# Tuning a nanobody against a DUF1456 protein

The target is a DUF1456 domain-containing protein from Thermodesulfobacteriota.

Target sequence: MTYNDILRRFRYAVDLSNSDILECFNLIGHSISPERLHSFFKRETESGYQELPAELMNAFLNGLIIFTRGRKENDADIVQRPQTPLSNNVILKKIRIALELREDDMLNLLDTADFSISRSELSALFRKKGHKNYKECGDQLLRNFINGLTQHNRIKQNKVDND

Starting nanobody, numbered sequentially along the chain: QVQLVESGGGSVQAGGSLRLSCAASGSTSRIKLMGWFRQAPGKEREGVAALRTAAGITYYADSVKGRFTVSLDNAKNTVYLQMNSLKPEDTALYYCAATDELLVSGLDPDKMDYWGQGTQVTVSA

Folding the sequences together gives this model.
């Protein structure tokens, strides 16, 4: 799963506009043009497709955290740390932080996508790399988490529309 | 669980200024966006100006850009609308609104969870 695929799925799951995504980049000082953002959403076979680099995926996620939670003391750690290769574990963690999801929320989203895991398995996904109980987040887990988020938000949106 | 109370409306001649206030009470720590909407007679309710409470990101309707300023006093959970260079077209009932949805942005009235009763603004030629 490419970073383009992750961003496309996440945008749909949470109903972000391209203007909101551009604002997330602006908040972290990584401004990109609307045309460049559009190029990341093209199909791989489509003219003008560009791969989303890990640096910009990380910048989007850091900007999203500021967008939802505001600037806080730990923002210096997010912005200033050298970026290691961007793993699915880091992506999942940053989404969790941005959406203010507790462990029970995370487990419920995965259950909604028929991809249930134990609480101890979830905790292992968030341990530091190198910890003996660290578990790598696979593409299937991340995809089903975003699917669960999509389903959750569609149920919530239908309830609001019916009122 | 959230109550919004507007004040500061009134009548003014074109070119004048008014400042609206909206105090939020109740479960206000969950509010993620607050702002101002308006409805003129025979028209649909439209967004005027709003801000995200945590990041301070602001949104303005094109018709009010450069004339209106939205701001927030977090300590008082109060949002303000400074309206300068008022025009007769600005005449409307002005509503304060808020939402606790994490990712709502812009000026979409259908995305708001809480509404005030409104305060009238009348701009005479």
């Amino acid at each position: 799963m490419t970073y383009n695929d992750i961003l496309r799925r996440f945008r749909y799951a949470v109903d972000l506009s391209n203007s909101d995504i551009l604002e997330c980049f602006n908040l972290i000082g990584h401004s990109i043009s609307p045309e460049r953002l559009h190029s990341f959403f093209k199909r791989e076979t489509e003219s003008g497709y560009q791969e989303l680099p890990a640096e910009l995926m990380n910048a989007f996620l850091n900007g999203l955290i500021i967008f939802t939670r505001g600037r806080k003391e730990n923002d210096a750690d997010i912005v200033q740390r050298p970026q290691t290769p961007l793993s699915n574990n880091v992506i999942l963690k940053k989404i969790r932080i941005a959406l203010e999801l507790r462990e029970d929320d995370m487990l419920n989203l995965l259950d909604t996508a028929d991809f249930s895991i134990s609480r101890s398995e979830l905790s292992a996904l968030f341990r530091k790399k190198g910890h003996k109980n660290y578990k790598e987040c696979g593409d299937q887990l991340l995809r089903n988490f975003i699917n669960g988020l999509t389903q959750h938000n569609r149920i919530k949106q239908n309830k609001v529309d019916n009122d | 669980q959230v109550q919004l109370v507007e004040s500061g409306g009134g009548s003014v001649q074109a070119g004048g200024s008014l400042r609206l206030s909206c105090a939020a009470s109740g479960s206000t720590s969950r509010i993620k966006l607050m702002g101002w909407f308006r409805q003129a007679p025979g028209k649909e309710r439209e967004g005027v100006a709003a801000l995200r409470t945590a990041a301070g990101i602001t949104y303005y309707a094109d018709s009010v850009k450069g004339r209106f300023t939205v701001s927030l006093d977090n300590a008082k959970n109060t949002v303000y609308l400074q309206m300068n260079s008022l025009k007769p077209e600005d005449t409307a009932l002005y509503y304060c609104a808020a939402t606790d949805e994490l990712l709502v942005s812009g000026l979409d009235p259908d995305k708001m969870d809480y509404w005030g009763q409104g305060t009238q603004v009348t701009v005479s030629a």

All structures and binding outcomes here are computed predictions, not measurements.

## The CDR2 and CDR3 loops

The first candidate changes alanine 54 to tyrosine and alanine 55 to asparagine in the binder's CDR2 loop, where the alanines rest against target Arg69 and Phe67, respectively. The variant is predicted to be a far worse binder than the starting design, which remains the current lead. No reliable binding pose emerges. The larger side chains may crowd the loop tip, though neither can be blamed alone.

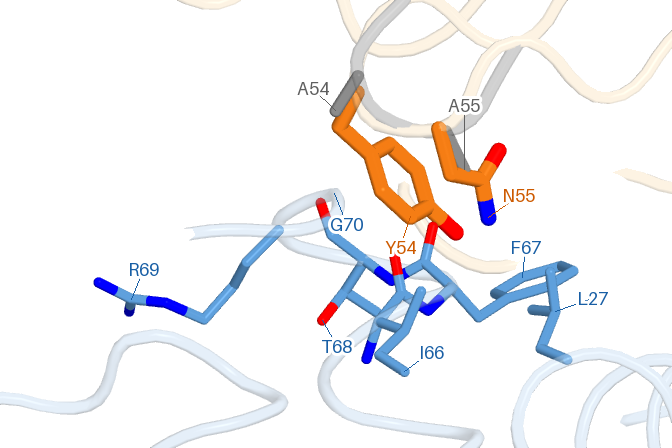
Alanine 54 to tyrosine and alanine 55 to asparagine, overlaid on the earlier pose, with old side chains gray, new ones orange and target residues, including Phe67 and Arg69, blue. Here and below, any dashes link polar atoms that lie close in one sampled model; the text goes by what most predictions agree on, which may be fewer bonds.

In CDR3, serine 105 to asparagine replaces a hydrogen-bond partner of target Asp20. With this substitution, the modelled complex weakens. The nanobody can no longer be placed with confidence, perhaps because the longer amide fits poorly where a small hydroxyl sat.

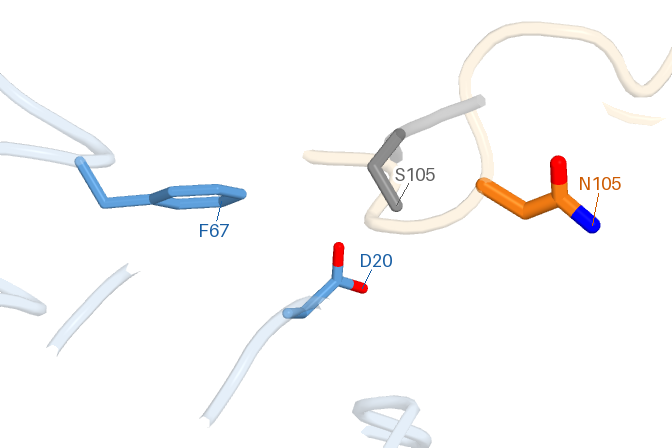
Serine 105 to asparagine, overlaid on the earlier pose near target Asp20 and Phe67.

The next candidate pairs isoleucine 57 to tyrosine with glutamate 101 to aspartate. Binder Ile57 lies against target Glu23 and Phe67, while binder Glu101 forms a salt bridge with target Lys156. The double change greatly hurts predicted binding and leaves the pose uncertain. A bulky ring, an acid with shorter reach, or both could be responsible.

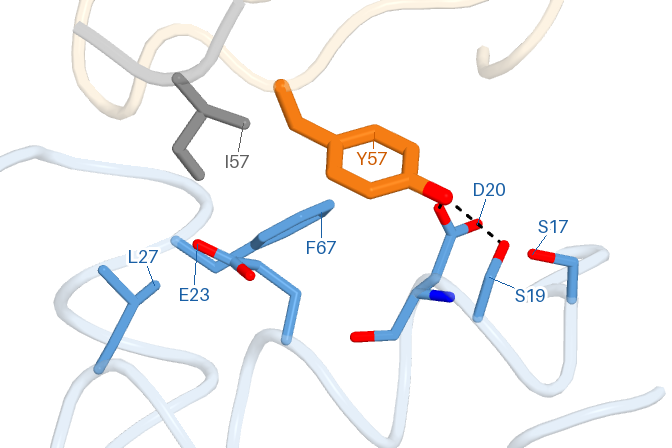
Isoleucine 57 to tyrosine, with target Asp20, Glu23, Leu27 and Phe67.

Aspartate 110 to asparagine alters a CDR3 residue that only grazes target Val160. This variant is predicted to bind better than the current lead and takes its place. Binder Asn110 makes no lasting contact with the target, so contacts do not explain the gain. Shedding a negative charge may suit a site with several acidic residues.

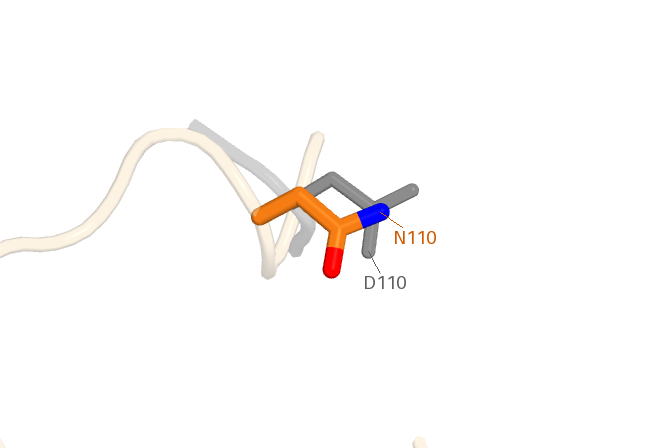
Aspartate 110 to asparagine, with no target residue near enough to show.

## Around target Phe67 and Asp20

With Asn110 carried forward, alanine 55 to valine enlarges a binder side chain that lightly brushes target Ile66, Phe67 and Gly70. Owing to this substitution, the predicted complex weakens. Val55 settles against target Ile66. Elsewhere, binder Tyr59 gains a hydrogen bond to target Asp20, and binder Glu101 and Asp113 gain contacts with target Lys156. Added contacts need not mean a better fit: the branched valine may nudge the loop into a less favorable position.

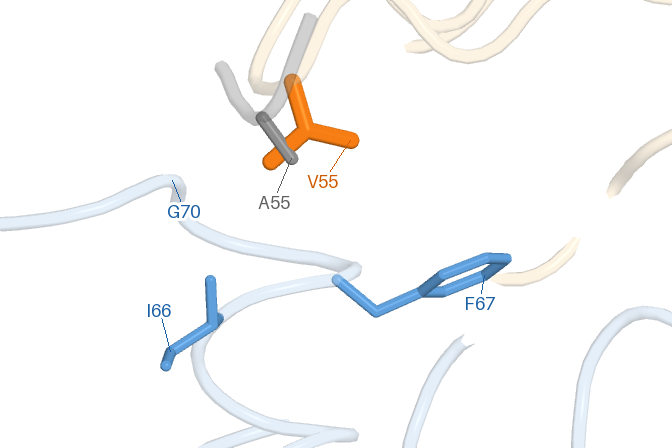
Alanine 55 to valine, with target Ile66, Phe67 and Gly70.

Arginine 52 to serine shortens a CDR2 residue that lies against target Phe67 and hydrogen-bonds to its backbone. The change is predicted to hurt binding severely. No dependable pose is found, and serine is probably too short to replace either interaction.

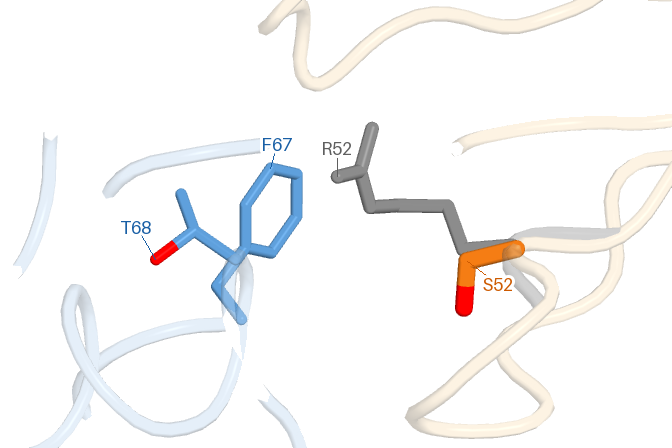
Arginine 52 to serine, overlaid on the earlier pose near target Phe67 and Thr68.

Another candidate combines alanine 54 to valine with leucine 103 to phenylalanine. Binder Ala54 meets target Arg69, and binder Leu103 nestles among target Val14, Phe67 and Leu99. The variant is expected to be a much poorer binder than the current lead, and its placement is unresolved. Both substitutions remain hydrophobic, which suggests a problem of size or shape at one or both sites.

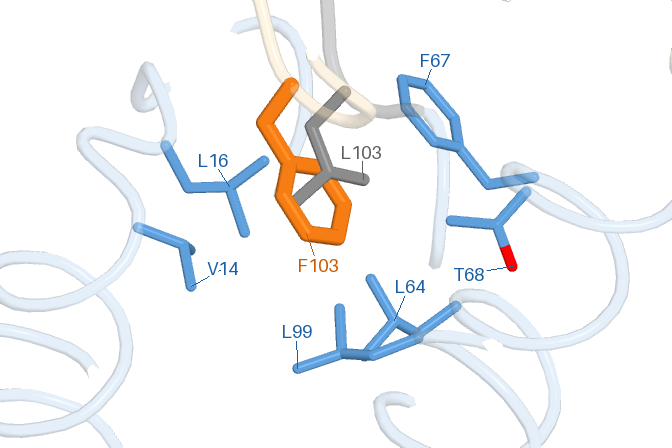
Leucine 103 to phenylalanine, with target Val14, Leu64, Phe67 and Leu99.

Serine 105 to glycine removes the binder hydroxyl that bonds to target Asp20. As a result, the computed complex weakens. Gly105 only skims that aspartate, which accepts a hydrogen bond from binder Tyr59 instead. Since asparagine also falls short, serine may offer a useful balance of small size, polarity and backbone restraint.

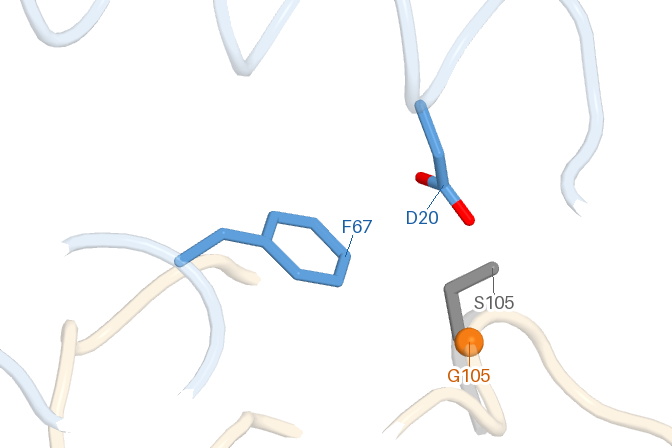
Serine 105 to glycine, with target Asp20 and Phe67.

Alanine 54 to leucine and serine 105 to histidine together enlarge the binder residues facing target Arg69 and Asp20. The pair sharply hurts predicted binding, and no convincing pose results. Crowding is plausible at either position, but the effects cannot be separated.

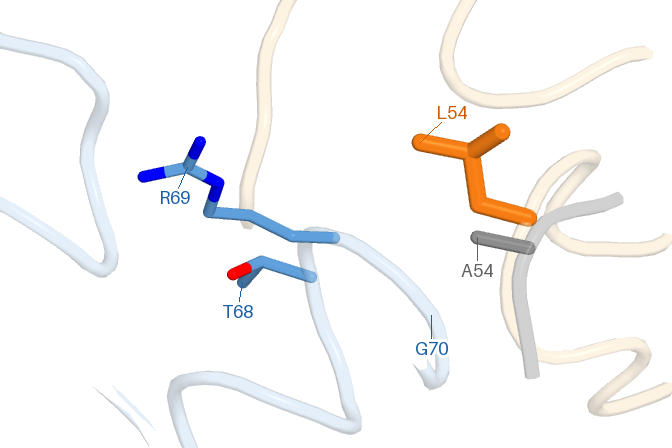
Alanine 54 to leucine, with target Thr68, Arg69 and Gly70.

Arginine 52 to methionine puts a long, uncharged side chain where the binder's arginine touches target Phe67 and bonds to its backbone. This variant is predicted to bind far worse than the current lead, with no trustworthy pose. Taken with the serine result, this suggests that length alone is insufficient and that arginine's charge or flat, polar end matters.

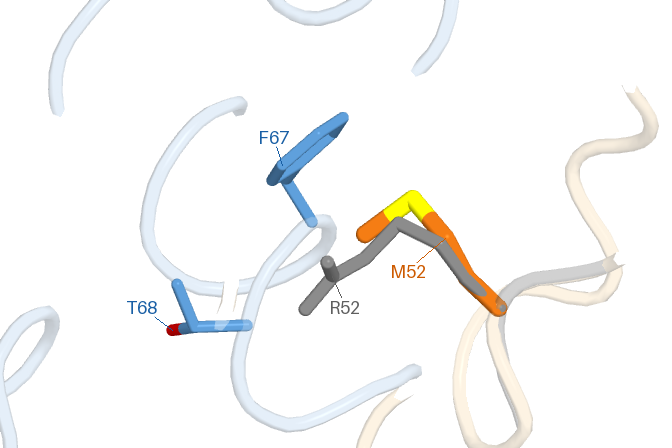
Arginine 52 to methionine, overlaid on the earlier pose near target Phe67 and Thr68.

The following candidate joins arginine 52 to methionine with alanine 54 to asparagine, at the binder's contacts with target Phe67 and Arg69. With both substitutions, the modelled complex weakens greatly and its arrangement is uncertain. Methionine alone already produces a large loss, so little can be learned about the asparagine.

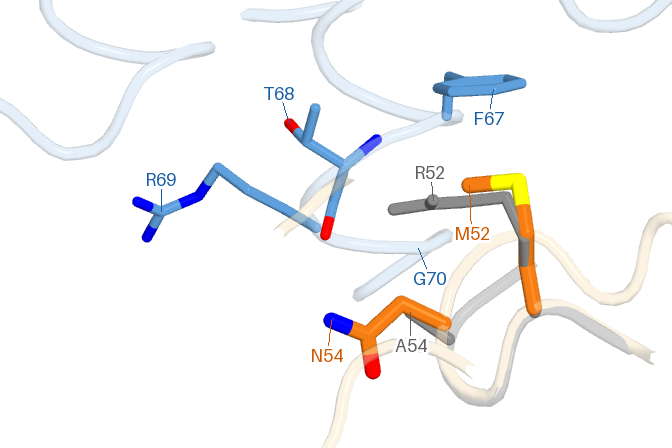
Arginine 52 to methionine and alanine 54 to asparagine, overlaid on the earlier pose near target Phe67 and Arg69.

## Along CDR3

Valine 104 to glycine removes a binder side chain that has no consistent contact with the target. The change helps predicted binding, and this candidate becomes the current lead. Gly104 lightly touches target Val14, Asp15 and Asp20. Binder Tyr59 now leans on and hydrogen-bonds to target Asp20, and binder Asp100 forms a salt bridge with target Lys156.

Meanwhile, binder Arg52 and Ser105 lose their hydrogen bonds to the target, so those bonds alone may not explain the value of either residue. Glycine probably lets the loop bend or approach more closely, resettling the interface.

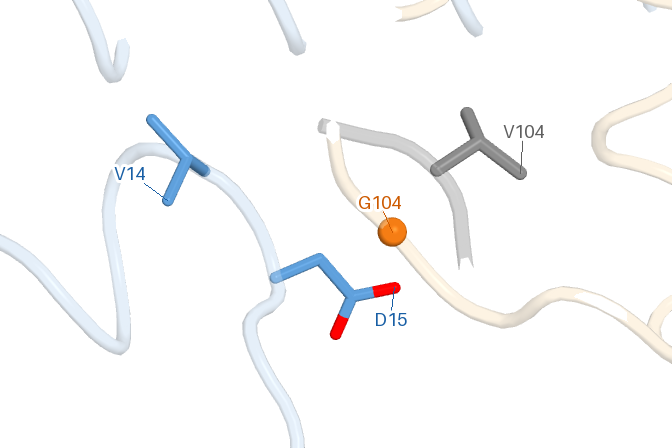
Valine 104 to glycine, with the old binder overlaid on the new pose near target Val14 and Asp15.

On the lead carrying Gly104 and Asn110, alanine 55 to glycine is paired with leucine 102 to phenylalanine. Binder Ala55 touches target Phe67, and binder Leu102 lies across target Thr68, Leu99 and Glu100. The variant is predicted to be a far weaker binder than the current lead and cannot be positioned reliably. Losing a methyl group may loosen CDR2, or the ring may be too bulky for the CDR3 site.

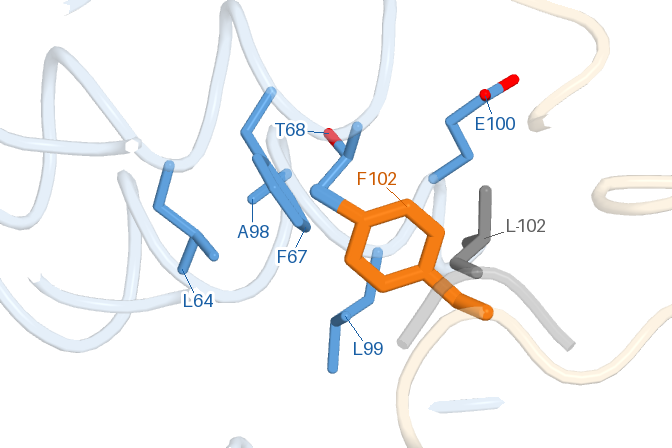
Leucine 102 to phenylalanine, with target Thr68, Leu99 and Glu100.

Methionine 112 to tyrosine changes a CDR3 residue with no persistent target contact. Owing to this substitution, the predicted complex weakens. Tyr112 also lacks a stable partner on the target, so the contacts offer no explanation. An effect on the loop's own shape is possible.

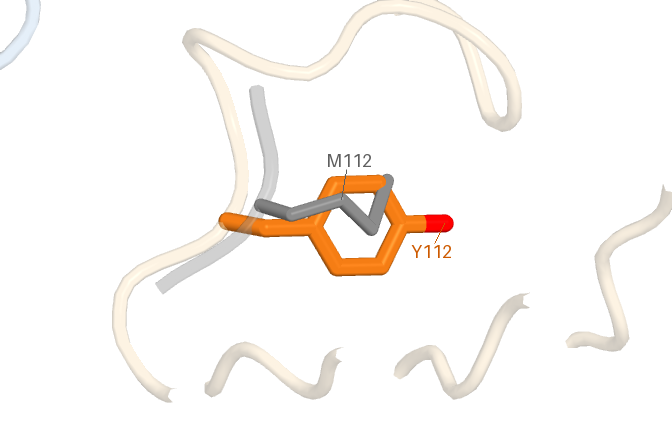
Methionine 112 to tyrosine, with no target residue near enough to show.

Glutamate 101 to alanine comes together with leucine 102 to proline. Binder Glu101 forms a salt bridge with target Lys156, while binder Leu102 contacts target Thr68, Leu99 and Glu100. The combined change helps computed binding, and both substitutions enter the current lead. Ala101 only brushes target Lys156, Pro102 keeps the contact with target Leu99, and binder Asp100 loses its salt bridge. These reduced contacts do not account for the gain. Proline may hold the loop in a suitable shape, but neither substitution is tested alone.

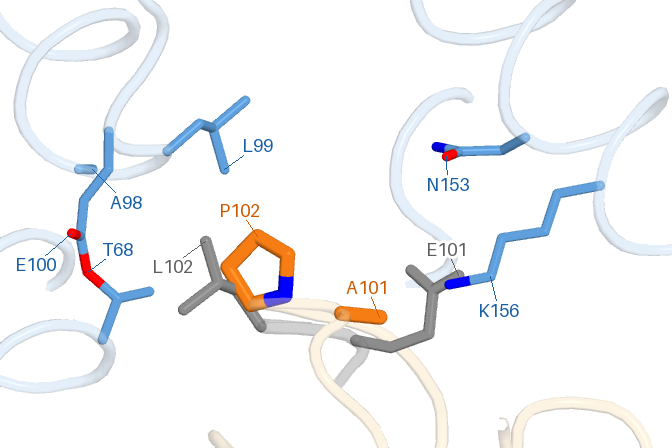
Glutamate 101 to alanine and leucine 102 to proline, with target Leu99, Glu100 and Lys156.

## The CDR2 tip and its surroundings

From that lead, alanine 54 to serine is combined with tyrosine 59 to phenylalanine. Binder Ala54 sits against target Arg69, and binder Tyr59 touches and hydrogen-bonds to target Asp20. With these substitutions, the modelled complex weakens greatly, leaving no credible pose. Phenylalanine lacks the hydroxyl needed for that bond, but serine's polarity at position 54 could also contribute.

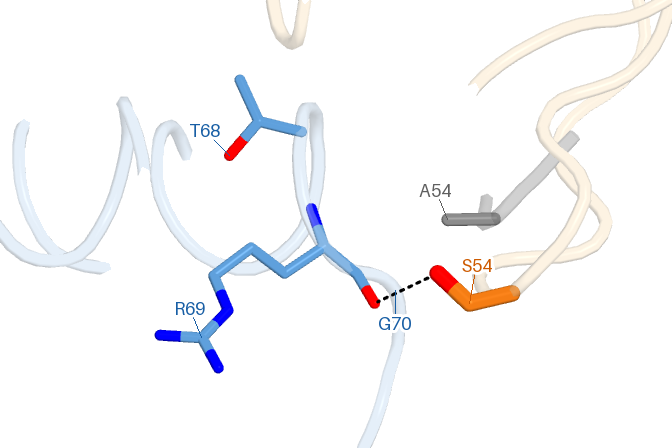
Alanine 54 to serine, with target Thr68, Arg69 and Gly70.

Alanine 55 to serine is tried alongside aspartate 100 to glutamate. Binder Ala55 rests on target Phe67, whereas binder Asp100 now has no regular target contact. The change is roughly neutral for predicted binding, so the current lead stays. Ser55 keeps the contact with target Phe67 and adds a hydrogen bond to its backbone, while the new glutamate finds no steady partner. Serine seems small enough to fit, though its bond may only repay the cost of leaving water.

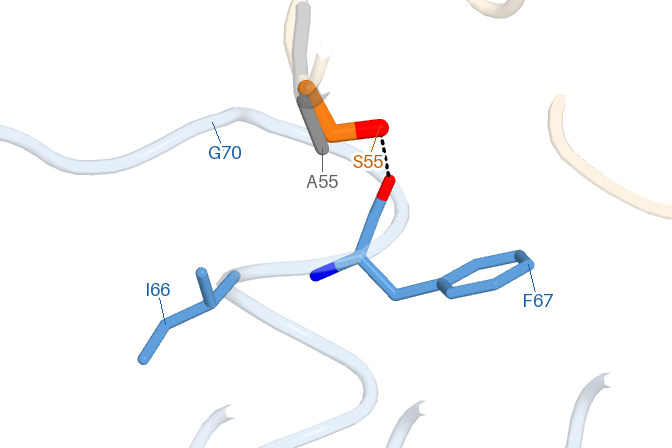
Alanine 55 to serine, with target Ile66, Phe67 and Gly70.

## The whole interface

The best design overall carries glutamate 101 to alanine, leucine 102 to proline, valine 104 to glycine and aspartate 110 to asparagine, all in CDR3. It is predicted to bind far better than the starting nanobody, with moderate confidence in the modelled interface.

Final sequence: QVQLVESGGGSVQAGGSLRLSCAASGSTSRIKLMGWFRQAPGKEREGVAALRTAAGITYYADSVKGRFTVSLDNAKNTVYLQMNSLKPEDTALYYCAATDAPLGSGLDPNKMDYWGQGTQVTVSA

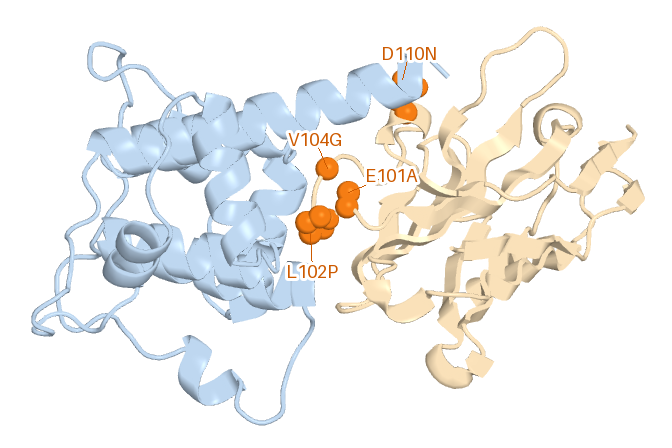
The final complex, with the target pale blue, the binder pale orange and side chains that differ from the start as orange spheres.

In CDR2, the predictions favor keeping the original residues around target Phe67: arginine at 52, a small side chain at 55 and isoleucine at 57. Binder Ala54 meets target Arg69, and binder Tyr59 offers its hydroxyl to target Asp20. Positions 54, 57 and 59 change only in paired substitutions, so their individual needs are less certain.

In CDR3, the predictions favor alanine and proline together at 101 and 102, followed by leucine, glycine and serine. Binder Leu103 fills a largely hydrophobic patch formed by target Phe10, Val14, Leu64, Thr68 and Leu99, and binder Gly104 makes a backbone-to-backbone hydrogen bond with target Val14. Neutral asparagine is preferred to aspartate at 110. Salt bridges complete the modelled interface, linking binder Lys32 in CDR1 to target Glu100, binder Lys111 to target Asp15, and binder Asp113 to target Lys156, although no candidate substitutes these residues.

The predictions argue against replacing binder Arg52 or Ser105, and against valine at 55 or tyrosine at 112. More tentatively, they discourage enlarging Ala54, removing the Tyr59 hydroxyl, or placing aromatic rings at 57, 102 or 103.